The target was a DUF192 domain-containing protein from Rhodobacterales.

Target sequence: MGKRGSTAFIGATFATLGFAGASFAACSQDTVSVRGDFGSAQFTVAVADTIAERSLGLMFVEQMATMQGMLFVYERPQSVSFWMRNTLIPLDLVFVDETGVIRNMSAMAQPLDETPIFGGSDIQFVLEINGGLADRLGLDVGDEMQHISFGADAVWPCAPS

Starting binder sequence: MALTPEERKEGSVAYEKLIKAIKELKKSKASGDKVSSEAALKEFKKIAKKAAKYFPNPAGNSQDGGMTLDEIIQALAEELESL

Folding the sequences together gives this model.
């Protein structure tokens, strides 16, 4: 029965209770998961869910750990455009609809480039990660994202806790 | 608008202070401590005034661009008061 999901059960130190399938650890505020033909990946994110946080973004950030990123969360699906004003590292921008499906990506957005990048017209979430990482992992349009912020219509819902 | 290396360093310090002030405001709002929330918003406003030359108009992303610094401060106060 393969390597599939085998490690998800290790979090319970009280093995005497026999909780082998507690999946609550799959979703948290600071964790975004992505799955697709490439397999799956997990990012540690800061969540920007206020206007002030989204306006500040990753401006002036000089480095991020490999699997770190920022998840921008909007109140509803909308048209979004992003730019790299005051952004000092290259980023991959991953544009996600309200169901958690990647609709568009912009790879290797360049530092300090204020040319707007149109992400799409039905975007509710944007994941920013280190530039080049999306290609290295094999992320693609149609891949599915999981985060606690995704609502009832999520294609990859957080498992019942 | 291109910043000199010195201005970028000052902008980075201002960014860190702004983020810290937002986190403190969210924390104090969650605790229900109105005095701390008002103090945190006042500190954010003070930091933002000093940072204005690095954010003359809209930070971070063009989706939320076009807001003045005062509009961002007001929106932050309103959002955090509703938490």
């Amino acid at each position: 029965m393969g390597k599939r999901g085998s490690t998800a059960f290790i979090g319970a130190t009280f093995a005497t209770l026999g909780f082998a399938g507690a999946s609550f650890a799959a979703c948290s505020q600071d964790t975004v998961s992505v799955r697709g033909d490439f397999g799956s990946a997990q990012f540690t994110v800061a969540v920007a869910d206020t206007i002030a946080e989204r306006s500040l973004g990753l401006m002036f950030v000089e480095q991020m750990a490999t699997m770190q990123g920022m998840l921008f969360v909007y109140e509803r699906p909308q048209s979004v455009s992003f730019w790299m004003r005051n952004t000092l590292i290259p980023l991959d921008l991953v544009f996600v609809d309200e169901t958690g499906v990647i609709r568009n990506m912009s790879a290797m957005a360049q530092p300090l480039d204020e040319t707007p990048i149109f992400g799409g017209s039905d975007i509710q979430f944007v994941l920013e990660i280190n530039g080049g990482l999306a290609d290295r992992l094999g992320l693609d349009v149609g891949d599915e994202m999981q985060h606690i912020s995704f609502g009832a219509d999520a294609v990859w819902p957080c498992a019942p806790s | 608008m291109a910043l000199t290396p010195e201005e970028r360093k000052e902008g980075s310090v201002a960014y860190e202070k702004l983020i810290k002030a937002i986190k403190e405001l969210k924390k104090s709002k969650a605790s229900g401590d109105k005095v701390s929330s008002e103090a945190a918003l006042k500190e954010f406003k003070k930091i933002a005034k000093k940072a204005a030359k690095y954010f003359p108009n809209p930070a971070g992303n063009s989706q939320d661009g076009g807001m003045t610094l005062d509009e961002i401060i007001q929106a932050l106060a309103e959002e955090l008061e509703s938490l």

All structures and outcomes described here were predicted by computation, and none was measured in an experiment.

In the first step, the binder with Ile22Val was predicted to outbind its parent, the starting design. In the binder's first helix, valine lay against target Ala52 and Glu53 just as isoleucine had, while binder Asn61 gained a contact with target Trp83. The smaller side chain may have fitted the target helix more closely, although its own contacts did not explain the gain. This variant became the parent.

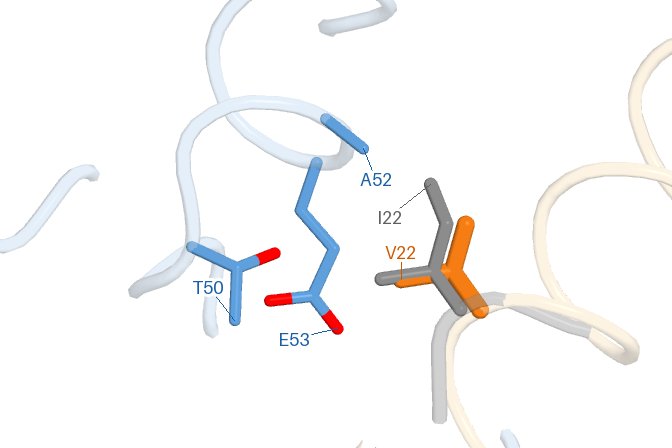
Ile22Val beside target Thr50, Ala52 and Glu53, with the old side chain gray, the new one orange and target residues blue. Here and below, any dashes link polar atoms that lie close in one sampled model; a bond that most other predictions lack is treated as absent in the text.

The Arg8Lys, Asn57Gln and Ser62Ala variant engaged the target far less strongly than the parent in the model, and no reliable complex emerged. Binder Arg8 had rested on target Leu88, and Asn57 had only grazed target Arg85. Loop residue Ser62 had contacted target Phe82 and hydrogen-bonded to the target backbone at Arg54. Removing its hydroxyl may have contributed, but the changes were not separated. The parent was retained.

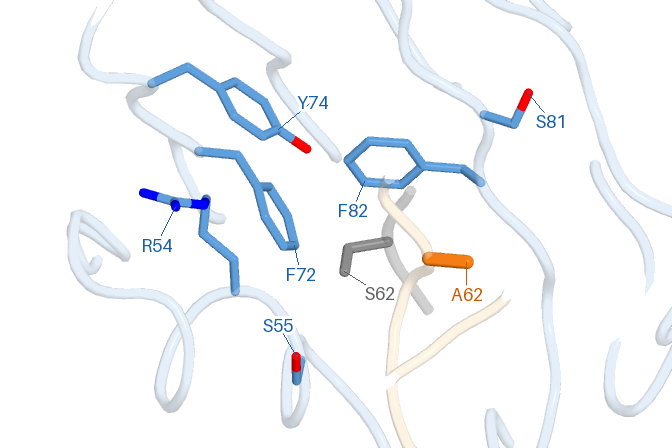
Ser62Ala near target Arg54, Tyr74 and Phe82.

With Tyr15Leu, Lys26Leu and Leu69Asp, the binder was expected to bind far less avidly than the parent, and it could not be placed with confidence. Binder Tyr15 had covered target Leu56, Gly57, Met59, Phe60 and Val61, and Lys26 had formed salt bridges with target Asp49 and Glu53. Binder Leu69 had no consistent contact. The discarded variant thus lacked both a broad aromatic surface and a complementary charge, either of which could have mattered.

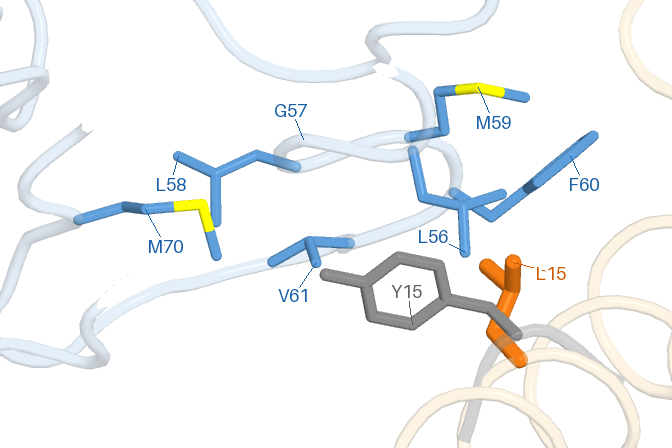
Tyr15Leu beside target Leu56, Met59 and Phe60.

Ile19Arg, Ser62Glu and Gln63Ser together were a predicted gain for binding. Binder Arg19 kept isoleucine's contact with target Leu56 and added hydrogen bonds to the target backbone at Gly57 and Met59, as suits a long side chain with a polar tip. In the binder loop, Glu62 lay against target Ser81 instead of Arg54 and Phe82, while Ser63 kept none of glutamine's contacts. The pose shifted, and binder Tyr15 lost target Gly57 and Val61. The new hydrogen bonds may have outweighed these losses, and all three changes were carried forward.

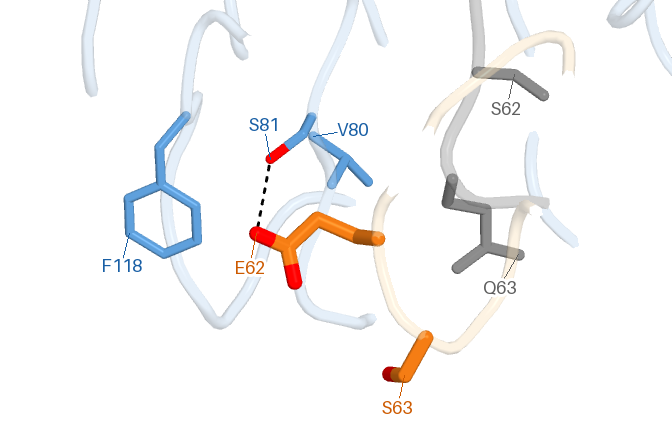
Ser62Glu and Gln63Ser near target Val80, Ser81 and Phe118.

The binder with Gly11Trp, Pro56Trp and Ile72Tyr fell far short of the parent in predicted binding and yielded no dependable pose. Binder Gly11 had just reached target Phe60, Pro56 had made no lasting contact, and Ile72, in the third helix, had sat against target Ala52 and Ser55. Three bulky rings may have crowded the interface or distorted the binder. None was kept.

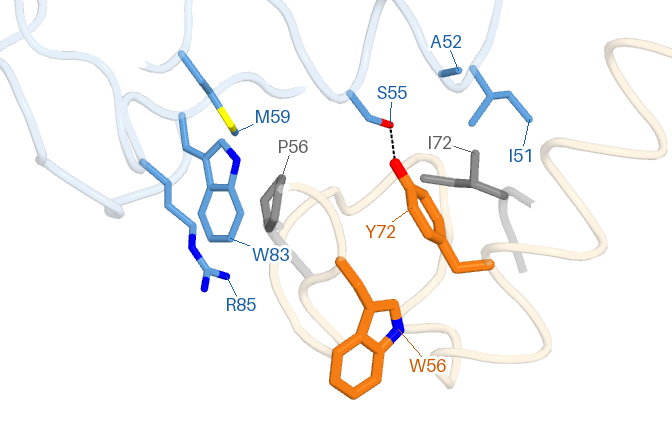
Ile72Tyr and Pro56Trp near target Ala52, Ser55, Trp83 and Arg85.

The Tyr15Asn, Arg19Phe and Val22Ile variant was modelled to engage the target less strongly than the parent. In a shifted pose, the two positions traded roles: binder Asn15 hydrogen-bonded to the target backbone at Gly57 and Met59, while Phe19 lay against target Glu53, Leu56, Gly57 and Met70. Binder Ile22 kept valine's partners. The exchange apparently did not make up for the tyrosine's packing on target Met59 and Phe60, although reversing the first step may also have contributed. The parent was unchanged.

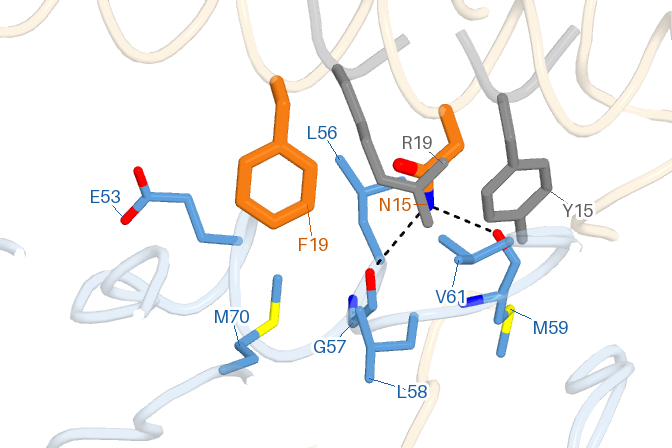
Arg19Phe and Tyr15Asn beside target Leu56, Gly57, Met59 and Met70.

With Tyr54Phe, the binder was expected to bind about as avidly as the parent. Neither residue at this second-helix position contacted the target consistently, which suggested that the hydroxyl contributed little. Binder Lys26 lost its packing against target Glu53 without evident cost. Tyrosine was retained.

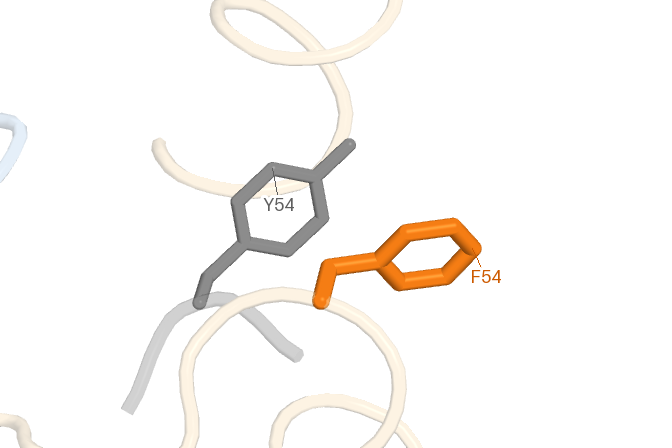
Tyr54Phe, with no target residue near enough to be drawn.

Arg8Ile, Ala59Leu and Ala75Asp amounted to a computed gain for binding. Binder Ile8 preserved the contact with target Leu88, a natural partner for a nonpolar side chain. In the loop, Leu59 reached target Trp83, whereas alanine had only brushed target Ser55. Binder Asp75 made marginal contact with target Ile51. Binder Ser12 also gained a hydrogen bond to target Glu62, and binder Asn61 gained packing on target Phe72 and backbone pairing with target Trp83. A better-seated loop was a plausible explanation, though no change was isolated. This variant became the parent.

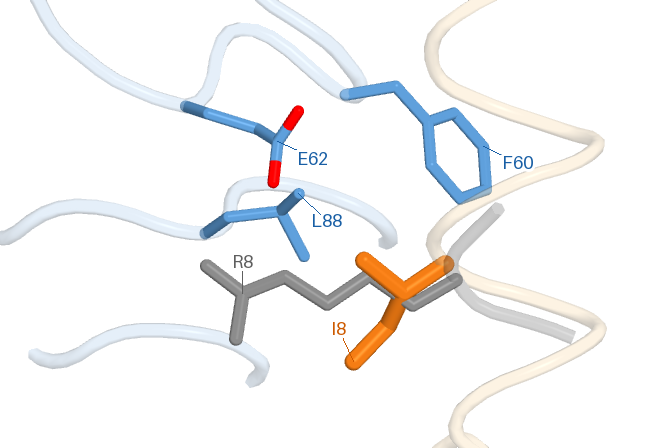
Arg8Ile beside target Phe60, Glu62 and Leu88.

The binder with Tyr15Val, Gly60Ser and Ile72Leu was predicted to underperform the parent by a wide margin. Binder Val15 touched only target Phe60, giving up Leu56 and Met59. Binder Ser60 kept glycine's backbone hydrogen bond to target Trp83 but lost the one to target Ser55, and Leu72 held target Ala52 while losing Ser55. Valine was probably too short to cover the hydrophobic patch, although the other losses could not be discounted. The variant was dropped.

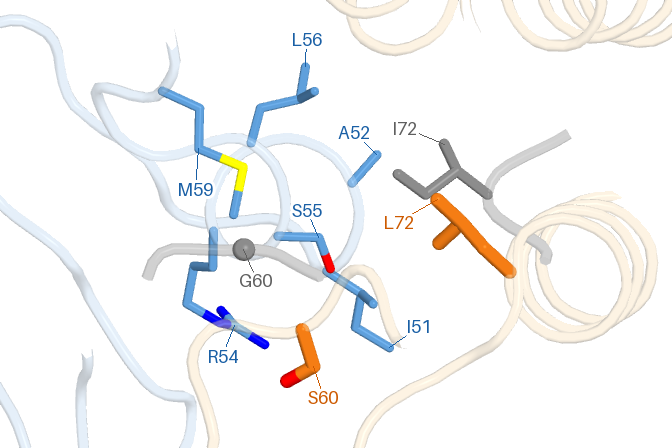
Gly60Ser and Ile72Leu near target Ile51, Ala52 and Ser55.

The Asn61Leu variant engaged the target about as strongly as the parent in the model. Binder Asn61 had hydrogen-bonded to target Leu58, Trp83 and Thr87, whereas leucine simply nestled against target Ser81, Phe82 and Trp83. Nonpolar contact with the aromatic rings may have offset the lost bonds. Asparagine stayed in the parent.

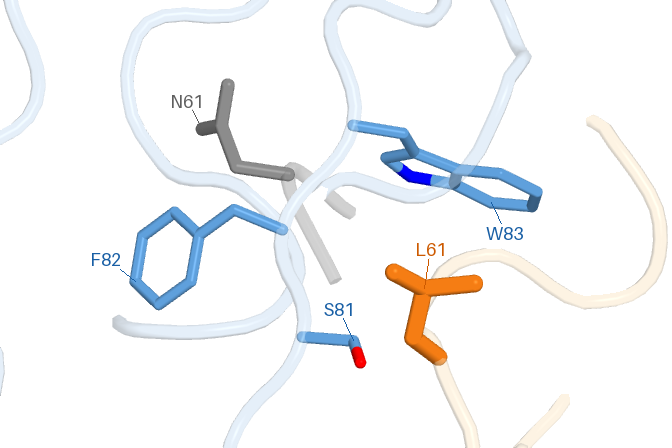
Asn61Leu against target Ser81, Phe82 and Trp83.

With Phe55Met, Gly60Ser and Ile72Leu, the binder was expected to bind far more avidly than the parent. Binder Met55 gave up phenylalanine's contact with target Phe60, Ser60 again kept only the backbone bond to target Trp83, and Leu72 lay against target Ile51 and Ala52. Elsewhere, binder Tyr15 gained a hydrogen bond to target Asn86, and Val22 reached target Leu56. The flexible methionine may have let the first helix settle, but the contacts did not fully explain so large a gain. Because Ser60 and Leu72 had also accompanied Tyr15Val, the earlier loss now pointed toward that change. All three changes were adopted.

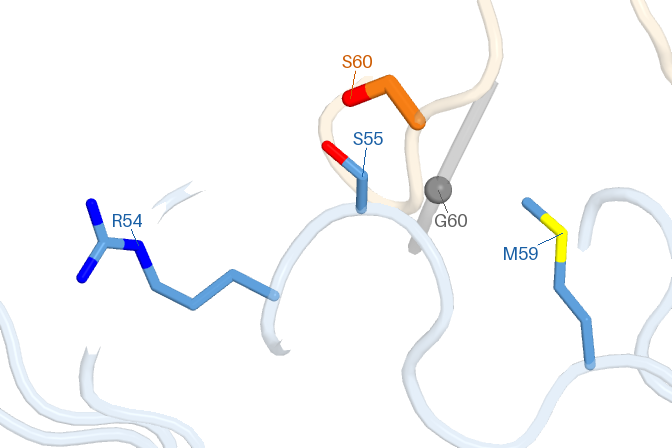
Gly60Ser near target Arg54, Ser55 and Met59.

Tyr15Thr alone was a large predicted loss for binding. Threonine kept the contact with target Phe60 but lost target Leu56, Met59 and the hydrogen bond to Asn86. Binder Tyr54 and Pro56 also parted from target Asn86. Together with the leucine, asparagine and valine variants, this suggested that the site needed tyrosine's reach and broad ring. The parent was retained.

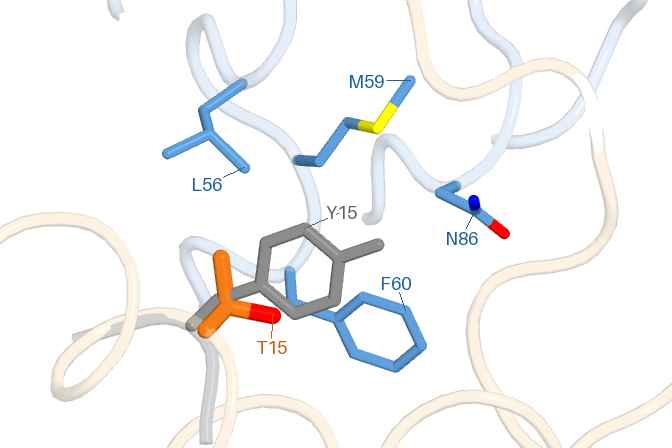
Tyr15Thr among target Leu56, Met59, Phe60 and Asn86.

The binder with Phe44Leu, Met67Leu and Leu76Ala greatly underperformed the parent in the prediction, with no credible binding pose. Binder Met67 and Leu76 had rested on target Ile51 and Ala52, respectively, while Phe44 had scarcely reached target Leu56. The changes may have thinned the packing against the target helix or weakened the binder's own core. They were discarded.

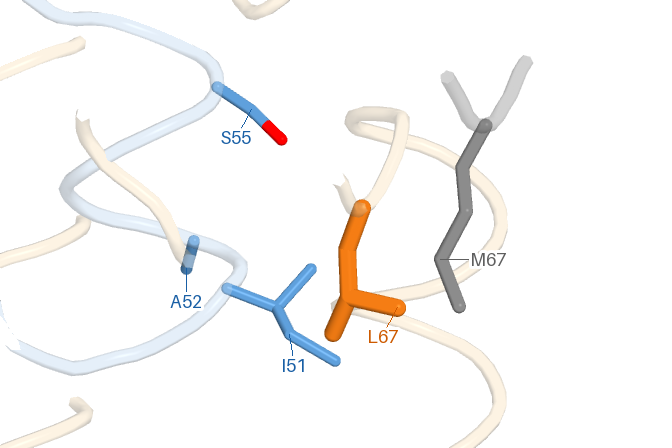
Met67Leu near target Ile51, Ala52 and Ser55.

The Arg19Lys, Glu62Ser and Ser63Thr variant was computed to engage the target far less strongly than the parent, and its placement was uncertain. Lysine offers fewer hydrogen-bonding groups than binder Arg19 had presented to the target backbone. In the parent, binder Glu62 had hydrogen-bonded to target Tyr74, and Ser63 had paired with target Ser81 while touching Trp83 and Pro116. Serine may have been too short at the former site and threonine too bulky at the latter. None was carried forward.

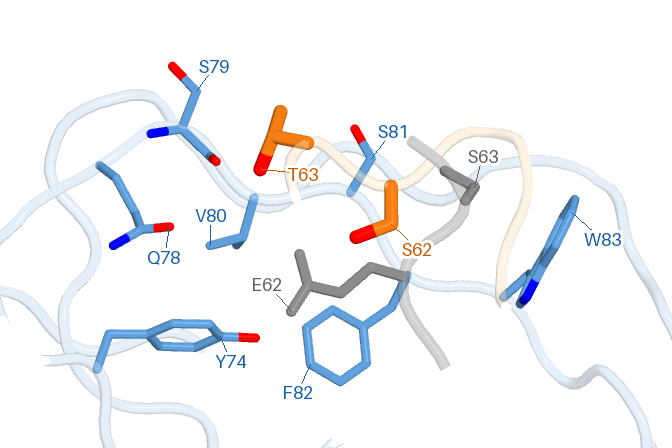
Ser63Thr and Glu62Ser near target Tyr74, Ser81, Phe82 and Trp83.

With Ser60Ala, Asn61Lys and Glu62Ser, the binder was expected to bind much less avidly than the parent. Binder Ala60 lost the backbone bond to target Trp83. Lys61 still touched target Phe72 and Phe82 but lacked asparagine's bonds to the target backbone at Arg54, Ser55, Leu56 and Trp83, and Ser62 no longer reached target Tyr74. Since leucine had been tolerated at binder position 61 in an earlier parent, lysine's charge or the neighbouring changes may have mattered more than its missing bonds. The parent stood.

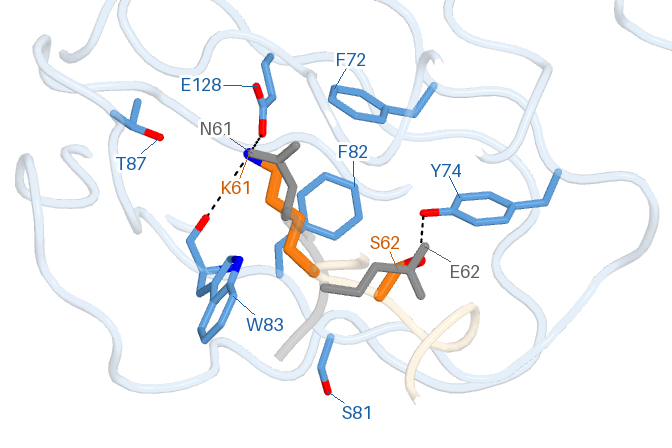
Asn61Lys and Glu62Ser near target Phe72, Tyr74, Phe82 and Trp83.

Glu62Ser, Met67Leu and Leu72Ile were together a large modelled loss for binding. Binder Ser62 kept target Phe82 but lost Tyr74, Leu67 still touched target Ile51, and Ile72 retained only target Ala52. Binder Tyr15 and Pro56 also lost target Asn86, suggesting a disturbance beyond the changed sites that new contacts at binder Asn61 did not repair. The variant was set aside.

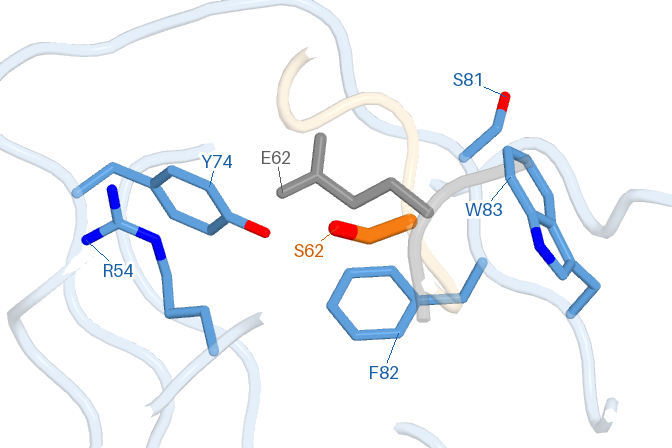
Glu62Ser near target Tyr74, Ser81 and Phe82.

The binder with Asn57Trp, Leu59Thr and Met67Leu was predicted to fall well below the parent. Binder Trp57 lost the backbone hydrogen bond to target Arg85. Thr59 only skimmed target Ser55 and Met59, where leucine had packed against both and against Leu56. Binder Leu67 kept target Ile51, but Tyr15 again lost target Asn86. A loosened loop was a likely cause, and the changes were not kept.

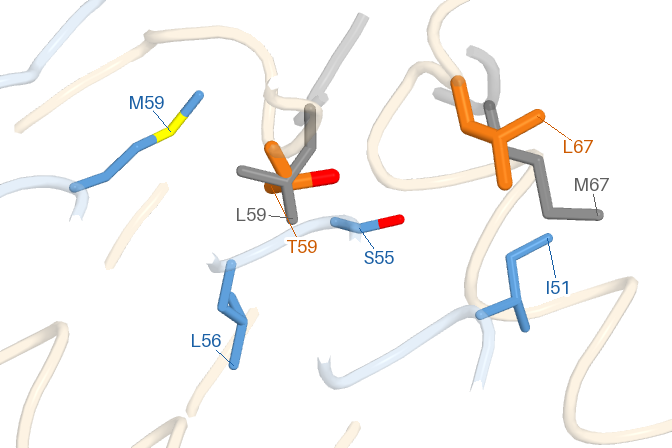
Leu59Thr and Met67Leu near target Ile51, Ser55, Leu56 and Met59.

The best design overall came from the eleventh step. It had a confidently modelled interface and was predicted to bind far better than the start, from which it differed by Arg8Ile, Ile19Arg, Ile22Val, Phe55Met, Ala59Leu, Gly60Ser, Ser62Glu, Gln63Ser, Ile72Leu and Ala75Asp.

Final binder sequence: MALTPEEIKEGSVAYEKLRKAVKELKKSKASGDKVSSEAALKEFKKIAKKAAKYMPNPLSNESDGGMTLDELIQDLAEELESL

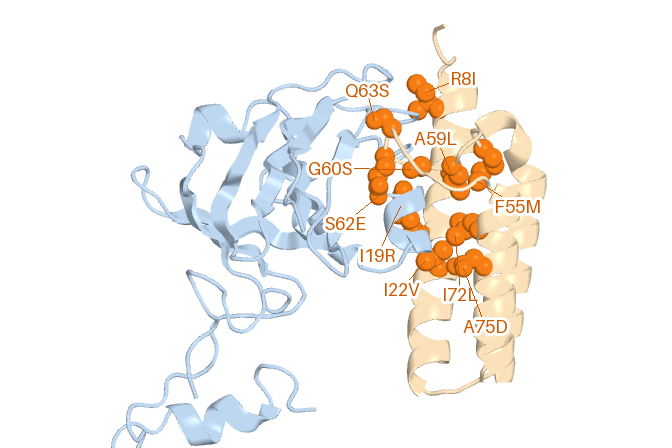
The final complex, with the target pale blue, the binder pale orange and the changed side chains as orange spheres.

The predictions favored a binder that covered target Leu56, Met59 and Phe60 with Tyr15 and set the compact Val22 against the target helix, the two choices best supported by single changes. Evidence from combined changes favored binder Arg19 for the target backbone at Gly57 and Met59, Lys26 for the acidic target pair Asp49 and Glu53, and nonpolar Met67, Leu72 and Leu76 for target Ile51 and Ala52. In the binder loop, the preferred arrangement had a hydrophobic Leu59, Glu62 reaching target Tyr74, and a small Ser63, with the backbones of Asn61 and Ser63 pairing with target Trp83 and Ser81. Binder position 61 had also accepted leucine. The predictions most clearly disfavored shrinking Tyr15. They also weighed against adding several bulky aromatics at once, and against Glu62Ser and Met67Leu, which recurred in poorly scoring variants but were never tried alone.